# Interface changes in a minibinder against a Symbiodinium sulfotransferase domain-containing protein

Target, a sulfotransferase domain-containing protein from Symbiodinium: MGERMFEGLWEVLGYNQYSVRTEPCYVKLDCRNWDSPVRFWFDFYSPEIHEEESRRAANRTLRLAGCVRNPLTMIASAYCYHHRGMEKWHPLFGRGEVVHMSPQVGLPYVAEQMTEMIENMTGLYEFERKDTLRIRYEIAVASSEGFDSEANRLLDFWLEGAQISPEDRQTALEGARIGDLHRHPGAQEPGHTNDADCEKTALRAAFAMPAPLLAKYQSFARRLGYPYTAEELLGTV

Starting minibinder: GIDILKAEIKKTHSGTFVVYIYLDNGKEYIIHRPTLEKAKAVAENLIDYLKDDEGLKDKSFSLDNVKIIL

Computed backbone of the complex, before any changes:
Amino acid sequence: MGERMFEGLWEVLGYNQYSVRTEPCYVKLDCRNWDSPVRFWFDFYSPEIHEEESRRAANRTLRLAGCVRNPLTMIASAYCYHHRGMEKWHPLFGRGEVVHMSPQVGLPYVAEQMTEMIENMTGLYEFERKDTLRIRYEIAVASSEGFDSEANRLLDFWLEGAQISPEDRQTALEGARIGDLHRHPGAQEPGHTNDADCEKTALRAAFAMPAPLLAKYQSFARRLGYPYTAEELLGTV
Amino acid sequence: GIDILKAEIKKTHSGTFVVYIYLDNGKEYIIHRPTLEKAKAVAENLIDYLKDDEGLKDKSFSLDNVKIIL
């Protein structure tokens, strides 16, 4: 969802007067063009890199935006997806090891493998700042209205002060809507739909993780403004 | 069998690292990691996967064959 929203926007904005090169910076040579009025960044990012890039921006406006999701439900979903074995190899989970893990074993494993990524996400987005915007997965997937609300927040944020026509803005929004699964239910990739029973079972296993690991993930969720207790996420205790 | 057409680890302008492994069957692996050590680790794990499970022809291929561009 989030990456497809950004890709749709990039198709529109990357080929007109409001942006720089559209090629993903994290996989191409030189993506930063300080002479362009708008730049997009798809590289690996952390609070430390953000501090350095803020210094490099000097007189220019730097605007960071990204998608966040509740860390506790995120690891539950990742377990369920990878437990099904649809991907034979993954950079975080290797060669299908999760396929062979019960939820009690798999949730601590998935949590450990995802900790660095989720810690960086939390550090970047726990506060909304003048230069930072977070798009919430849960709002964007709840309805087409929620999707449009988050997409419009992103457009308002990134295009503040830019002279974009109402037509070009609407075209950018329509480009982002490629990522809206309520409008495009047939676009769901095979094997990326999780069973709700699995996700509930996995979430229970997350709350049974060793106390230090659980506390770390509850802290991530709390810092991002999410529910983080078993009562909040599972209902009755 | 398959062959690796490109195997590189490149430092980005932001100081992170990208693993590029491209296969002759058209599959491309592009993986971002925050440190060189983590990039090397994921590249090695991927190479082992390709040797064991995807029929990589060159069974001697290793991290030593990955070009590192700083």
């Amino acid at each position: 969802m989030g990456e497809r929203m950004f890709e749709g926007l990039w198709e529109v904005l990357g080929y007109n007067q409001y942006s720089v090169r559209t090629e993903p910076c994290y996989v191409k040579l030189d993506c930063r063009n300080w002479d362009s009025p708008v730049r997009f960044w798809f590289d690996f990012y952390s609070p430390e890199i953000h501090e350095e890039e803020s210094r490099r921006a000097a007189n220019r406006t730097l605007r960071l935006a990204g998608c966040v999701r509740n860390p506790l439900t995120m690891i539950a979903s990742a377990y369920c997806y990878h437990h099904r074995g649809m991907e034979k190899w993954h950079p975080l989970f290797g060669r299908g090891e999760v396929v062979h893990m019960s939820p009690q074993v798999g949730l601590p494993y998935v949590a450990e493998q995802m900790t660095e990524m989720i810690e960086n996400m939390t550090g970047l987005y726990e506060f909304e700042r003048k230069d930072t915007l977070r798009i919430r997965y849960e709002i964007a997937v709840a309805s087409s209205e929620g999707f449009d609300s988050e997409a419009n927040r992103l457009l308002d944020f990134w295009l503040e002060g830019a002279q974009i026509s109402p037509e070009d803005r609407q075209t950018a929004l329509e480009g982002a809507r490629i990522g809206d699964l309520h409008r495009h239910p047939g676009a769901q990739e095979p094997g990326h739909t999780n069973d709700a029973d699995c996700e509930k079972t996995a979430l229970r296993a997350a709350f049974a993780m060793p106390a230090p690991l659980l506390a770390k993930y509850q802290s991530f969720a709390r810092r991002l403004g999410y529910p983080y207790t078993a009562e909040e996420l599972l209902g009755t205790v | 069998g398959i062959d690796i057409l490109k195997a590189e680890i490149k430092k980005t302008h932001s100081g992170t690292f990208v693993v590029y492994i491209y296969l002759d069957n058209g599959k491309e692996y592009i993986i971002h990691r925050p440190t060189l050590e983590k990039a090397k680790a994921v590249a090695e794990n991927l190479i082992d996967y390709l040797k064991d499970d995807e029929g990589l022809k060159d069974k001697s291929f290793s991290l030593d064959n990955v070009k590192i561009i700083l």

All structures and outcomes here are computational predictions rather than measurements.

## The binder helix and strands

The first variant carries L46W and Y49Q, and the predicted verdict is strongly destabilizing for binding. In the starting helix, L46 and Y49 both lie against target W89, and Y49 also meets target K88 and R95. The variant cannot be placed reliably, so crowding at 46 and loss of the ring at 49 are only possible causes. The starting design remains the parent, the running best against which variants are compared.

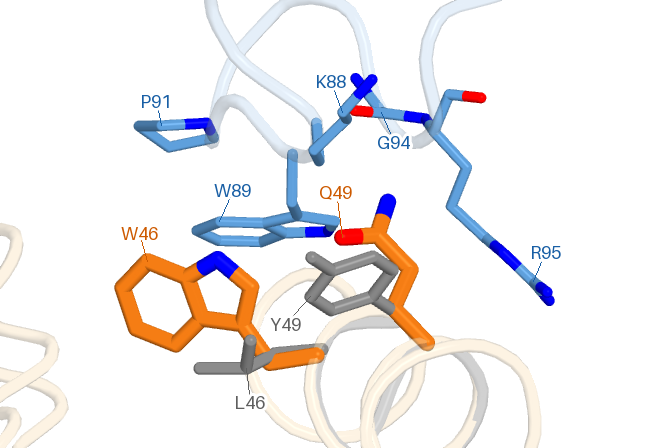
L46W and Y49Q are laid onto the parent's pose near target K88, W89 and R95, with old side chains gray, new ones orange and target residues blue. Only one of the repeated predictions is pictured each time, with dashes for its possible hydrogen bonds; the text follows the consensus of the predictions, so the two can differ.

Calculations indicate that K10R, Y20W, K38R and N45D together favor complex formation. R10 gains contact with target L29, and W20 grazes target V27. R38 keeps the salt bridge to target E116, and D45 the hydrogen bond to target W89. Binder S14 and H32 also gain packing on target E53 and F44, respectively. A broader interface may explain the gain, and all four changes carry forward.

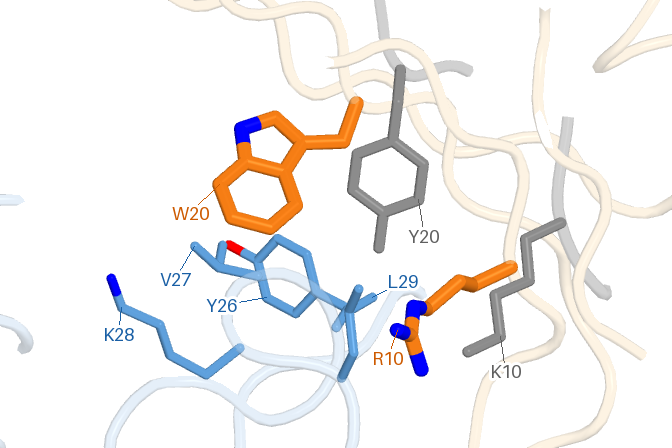
Y20W and K10R are shown with target Y26, V27, K28 and L29.

## The binder loop at target D43

Engineered into the parent, S14G and S62T are predicted to tighten binding. S14 hydrogen-bonds to target D43 and Y45, whereas G14, in a shifted pose, bonds through its backbone to target D43 and R56. Glycine's small size and flexibility may let the loop settle closer. Position 62 has no steady target contact before or after. Both changes are kept.

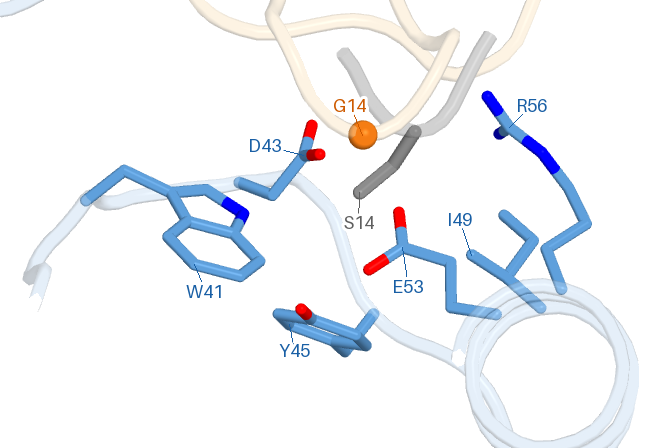
S14G is shown with target D43, Y45, E53 and R56.

## The surfaces facing target F44, W89 and R95

For T12V, R33F, Y49W and E54A, the computed verdict is destabilizing. Valine lacks the hydroxyl of T12, and the hydrogen bond to target D43 disappears. The pose shifts and binder G14 loses both backbone bonds, making a disrupted polar network the likely cause. W49 keeps the tyrosine's partners, while positions 33 and 54 lose only marginal contacts. The parent stands.

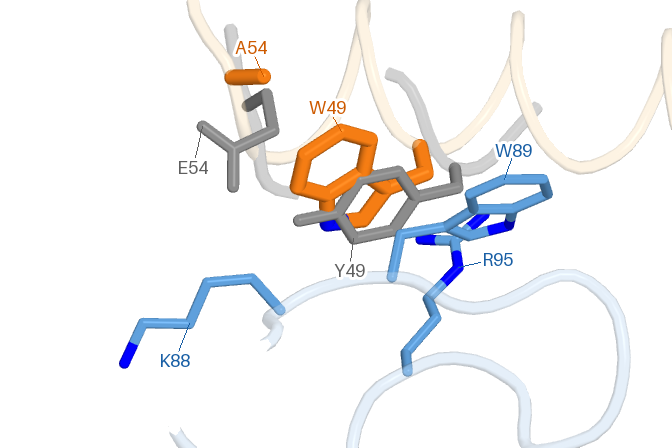
Y49W and E54A are shown with target K88, W89 and R95.

Calculations indicate that E28K, I31H, H32Y and R38V disfavor the complex, and none is kept. V38 gives up the salt bridge to target E116. H31 still meets target W89 and P91 but brings polarity to a hydrophobic patch. Either could account for the decline, while Y32 retains contact with target F42 and F44 and position 28 stays unengaged.

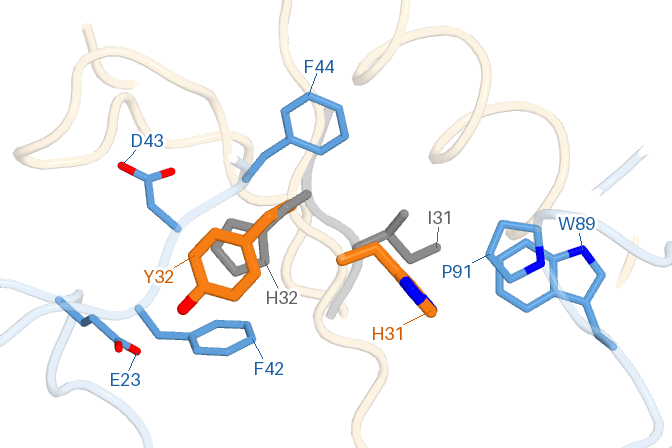
H32Y and I31H are shown with target F42, F44, W89 and P91.

Introducing E28Q, Y49P, D52E and D53F is expected to loosen binding greatly. In the parent, Y49 rests on target K88, W89 and R95, and D52 and D53 both pair with that arginine. No dependable pose emerges for the variant, but proline probably distorts the helix, and phenylalanine cannot form a salt bridge. The changes are dropped.

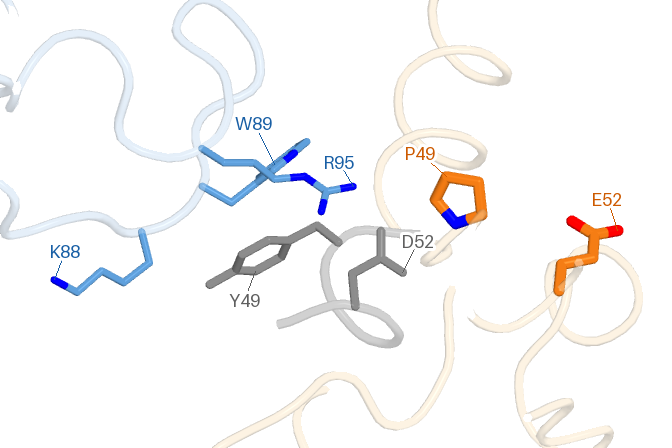
Y49P and D52E are laid onto the parent's pose near target K88, W89 and R95.

## The patches around target Y26 and R95

The variant with H13P and D53E is predicted to stabilize binding. H13 contacts only target W41, whereas P13 nestles against target Y26, R39 and W41. Proline's ring suits aromatic neighbors and may also stiffen the loop. Binder E53 preserves the salt bridge to target R95, while binder T16 loses contact with target F44. This variant becomes the parent.

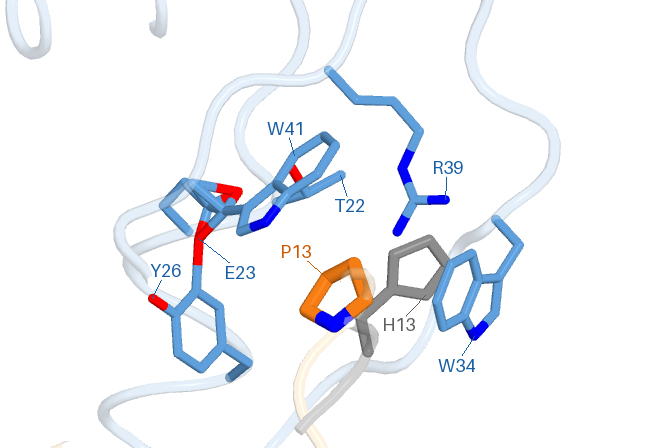
H13P is shown with target Y26, R39 and W41.

Calculations find W20Y and D48E roughly neutral toward complex formation. W20 now lies against target V27 and K28, and tyrosine loses those contacts, suggesting that they contribute little. Either acid at binder position 48 only brushes target R95. The parent is retained.

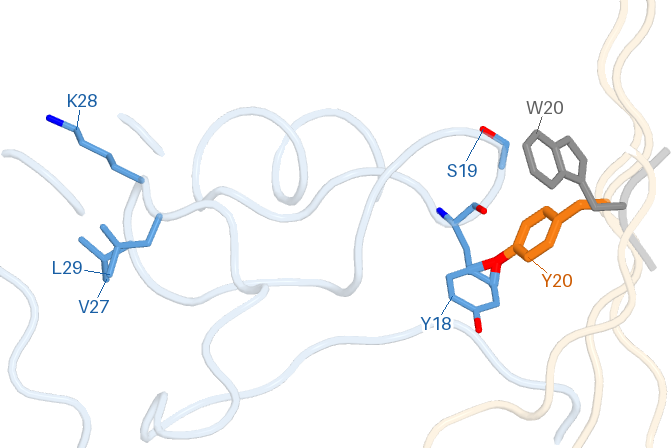
W20Y is shown with target V27, K28 and L29.

## The hydrophobic patch at target W89 and P91

Built into the parent, I30A and L46K greatly weaken predicted binding and are discarded. K46 still reaches target W89, but places a charge where leucine offered a nonpolar surface. Position 30 has no steady target contact in either form, though alanine may weaken its strand. The pose shifts, separating binder Y29 from target W89 and breaking the bond from G14 to target R56.

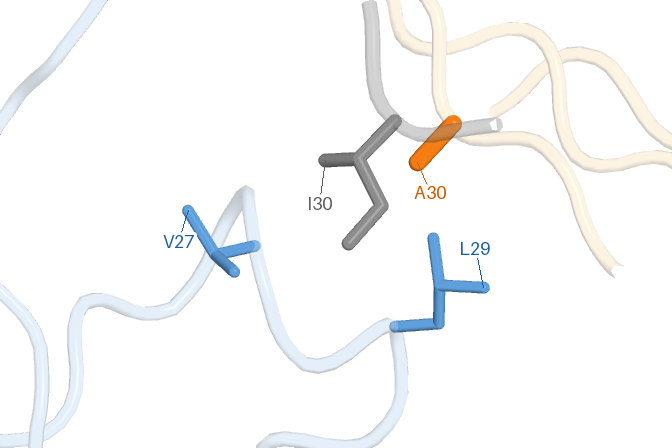
I30A is shown with target V27 and L29.

For E8D with I31T, the modelled verdict is strongly destabilizing. I31 spans target W89 and P91, while the smaller, more polar threonine reaches only the proline. The binder shifts and G14 again loses target R56. Since position 8 gives up only a glancing contact with target L29, I31T is the likelier cause. Neither change is kept.

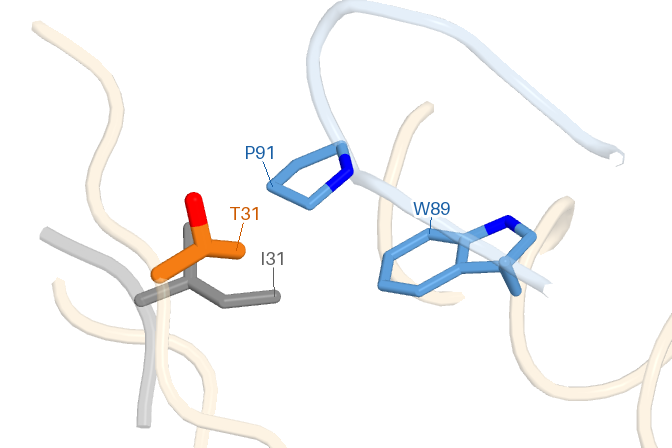
I31T is shown with target W89 and P91.

Calculations indicate that P13E, I31F, D45N and E53R strongly disfavor the complex, leaving the parent in place. The variant's binding geometry is uncertain, so its contacts offer no explanation. Plausibly, glutamate forfeits proline's fit against target Y26 and W41, F31 crowds target W89, and R53 repels target R95. Asparagine at 45 already bonds to target W89 in the starting design.

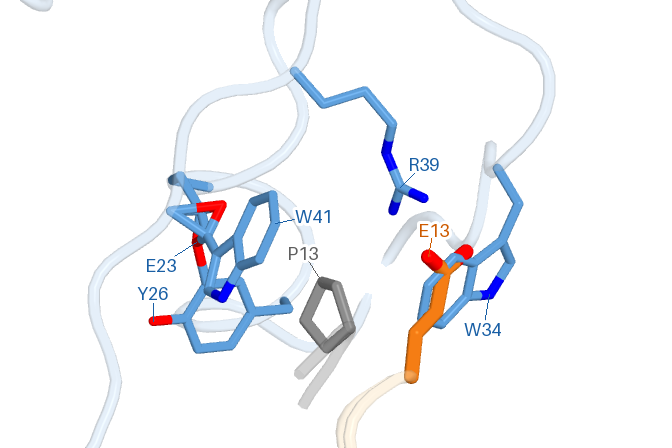
P13E is laid onto the parent's pose near target Y26, R39 and W41.

## The loop facing target W41 and R56

Added to the parent, G14R, R33E, D52I and I69V are predicted to loosen binding. R14 touches several target residues and forms a salt bridge with target D43, but glycine's backbone bonds are gone. I52 also loses the salt bridge to target R95, while positions 33 and 69 have little or no contact to lose. The new contacts apparently fail to compensate, and the variant is set aside.

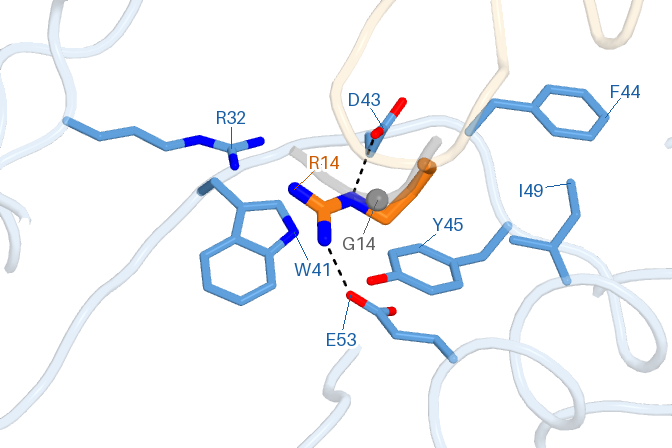
G14R is shown with target W41, D43, Y45, I49 and E53.

The variant with R10M, G14Y, Y49W and I69Y is computed to be destabilizing. Y14 trades glycine's backbone bonds for packing that includes target W34 and W41 and hydrogen bonds to target R39, E53 and R56. Its bulk may drive the accompanying shift, in which binder T12 leaves target D43. M10 loses target L29, W49 keeps the tyrosine's partners, and Y69 is unengaged. The parent stands.

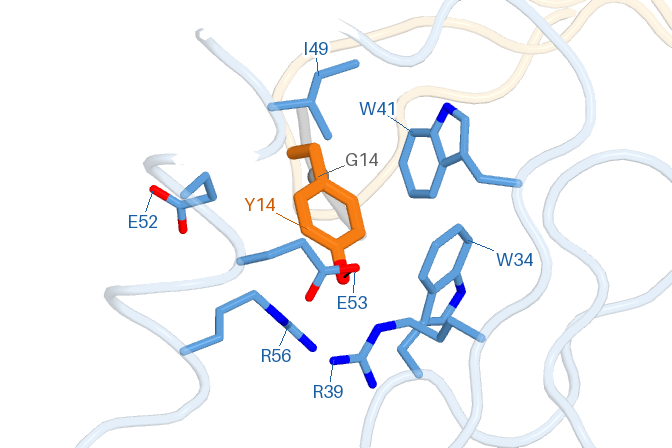
G14Y is shown near target W34, R39, W41, E53 and R56, with the parent laid onto the new pose.

## The periphery

Calculations indicate that E8L and N65S are about neutral for the complex. Position 8 swaps a faint contact with target L29 for one with target V27, and position 65 has no steady partner. Neither change is carried forward.

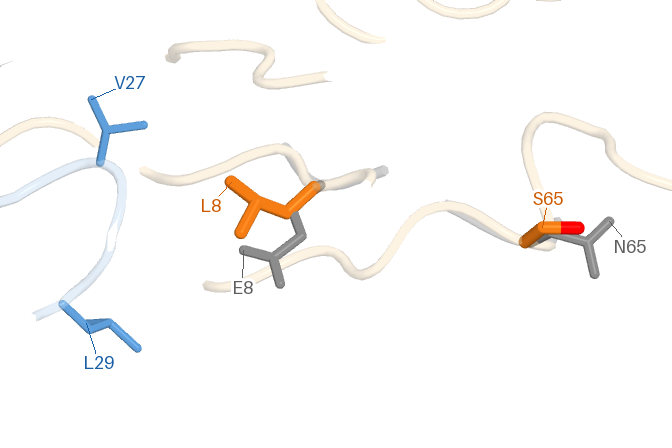
E8L and N65S are shown with target V27 and L29.

Engineered into the parent, I21M and N65S are expected to leave binding much as it is. Neither position engages the target before or after, which fits the outcome. The parent is unchanged.

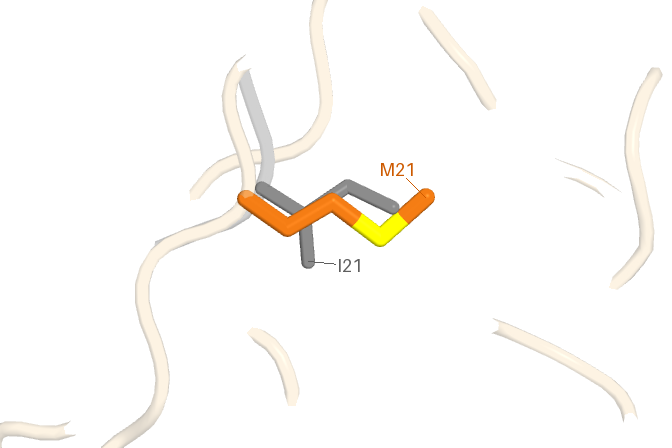
I21M is shown, with no target residue close enough to draw.

## The polar contacts at target D43 and K28

For G14L with E28L, the predicted verdict is strongly destabilizing. L14 presses against target W41, D43 and their neighbors without glycine's backbone bonds, and binder T16 loses packing as the pose shifts. In this parent, E28 forms a salt bridge with target K28, which leucine cannot keep. Both losses may contribute, and the variant is dropped.

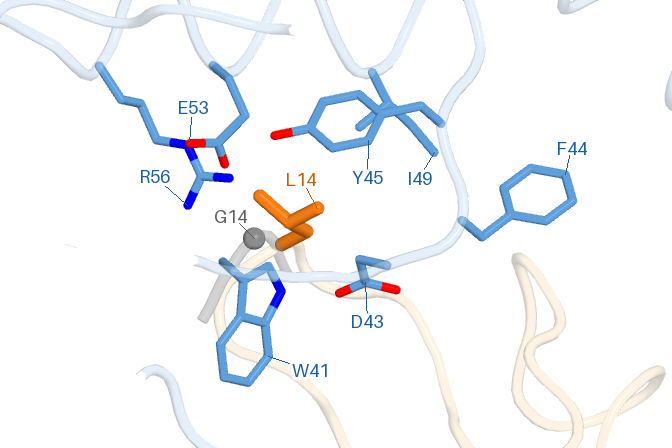
G14L is shown with target W41, D43, Y45, I49 and R56.

Calculations indicate that T16I and E28D strongly disfavor complex formation. I16 still touches target I49 but has no hydroxyl to bond with target D43, and the shorter D28 no longer pairs with target K28. The binder shifts, with P13 losing target W41 and G14 losing target R56, which bonds to the P13 backbone instead. The lost polar contacts may help set the pose. Neither change is kept.

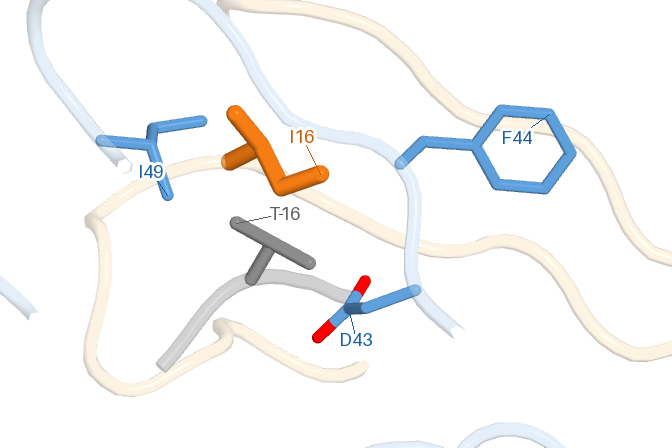
T16I is shown with target D43, F44 and I49.

## The interface as a whole

The best design carries K10R, H13P, S14G, Y20W, K38R, N45D, D53E and S62T. Its interface is confidently modelled, and its predicted binding is far better than that of the start.

Final sequence: GIDILKAEIRKTPGGTFVVWIYLDNGKEYIIHRPTLERAKAVAEDLIDYLKDEEGLKDKSFTLDNVKIIL

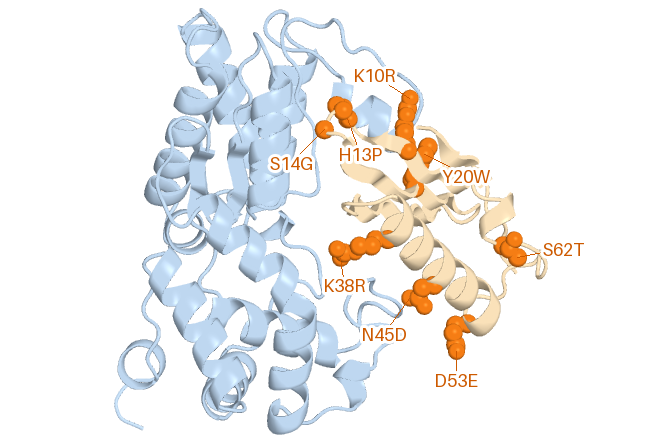
The final complex shows the target in pale blue, the binder in pale orange, and side chains that differ from the start as orange spheres.

The predictions favor a compact binder loop held by hydrogen bonds: threonines at 12 and 16 for target D43, glycine at 14 for backbone bonds to target D43 and R56, and proline at 13 against target Y26 and W41. Around target W89 and P91, they favor aliphatic side chains at binder positions 31, 42 and 46, flanked by aromatic rings at 29 and 49. Complementary charges complete the interface, with acids at 52 and 53 for target R95, glutamate at 28 for target K28, and a basic residue at 38 for target E116.

Because the changes come in groups, these individual preferences are inferences. The predictions argue against bulky residues at 14, even when they add contacts, and against removing the hydroxyls at 12 and 16, placing polar groups at 31 or 46, putting proline in the helix, or breaking the salt bridges.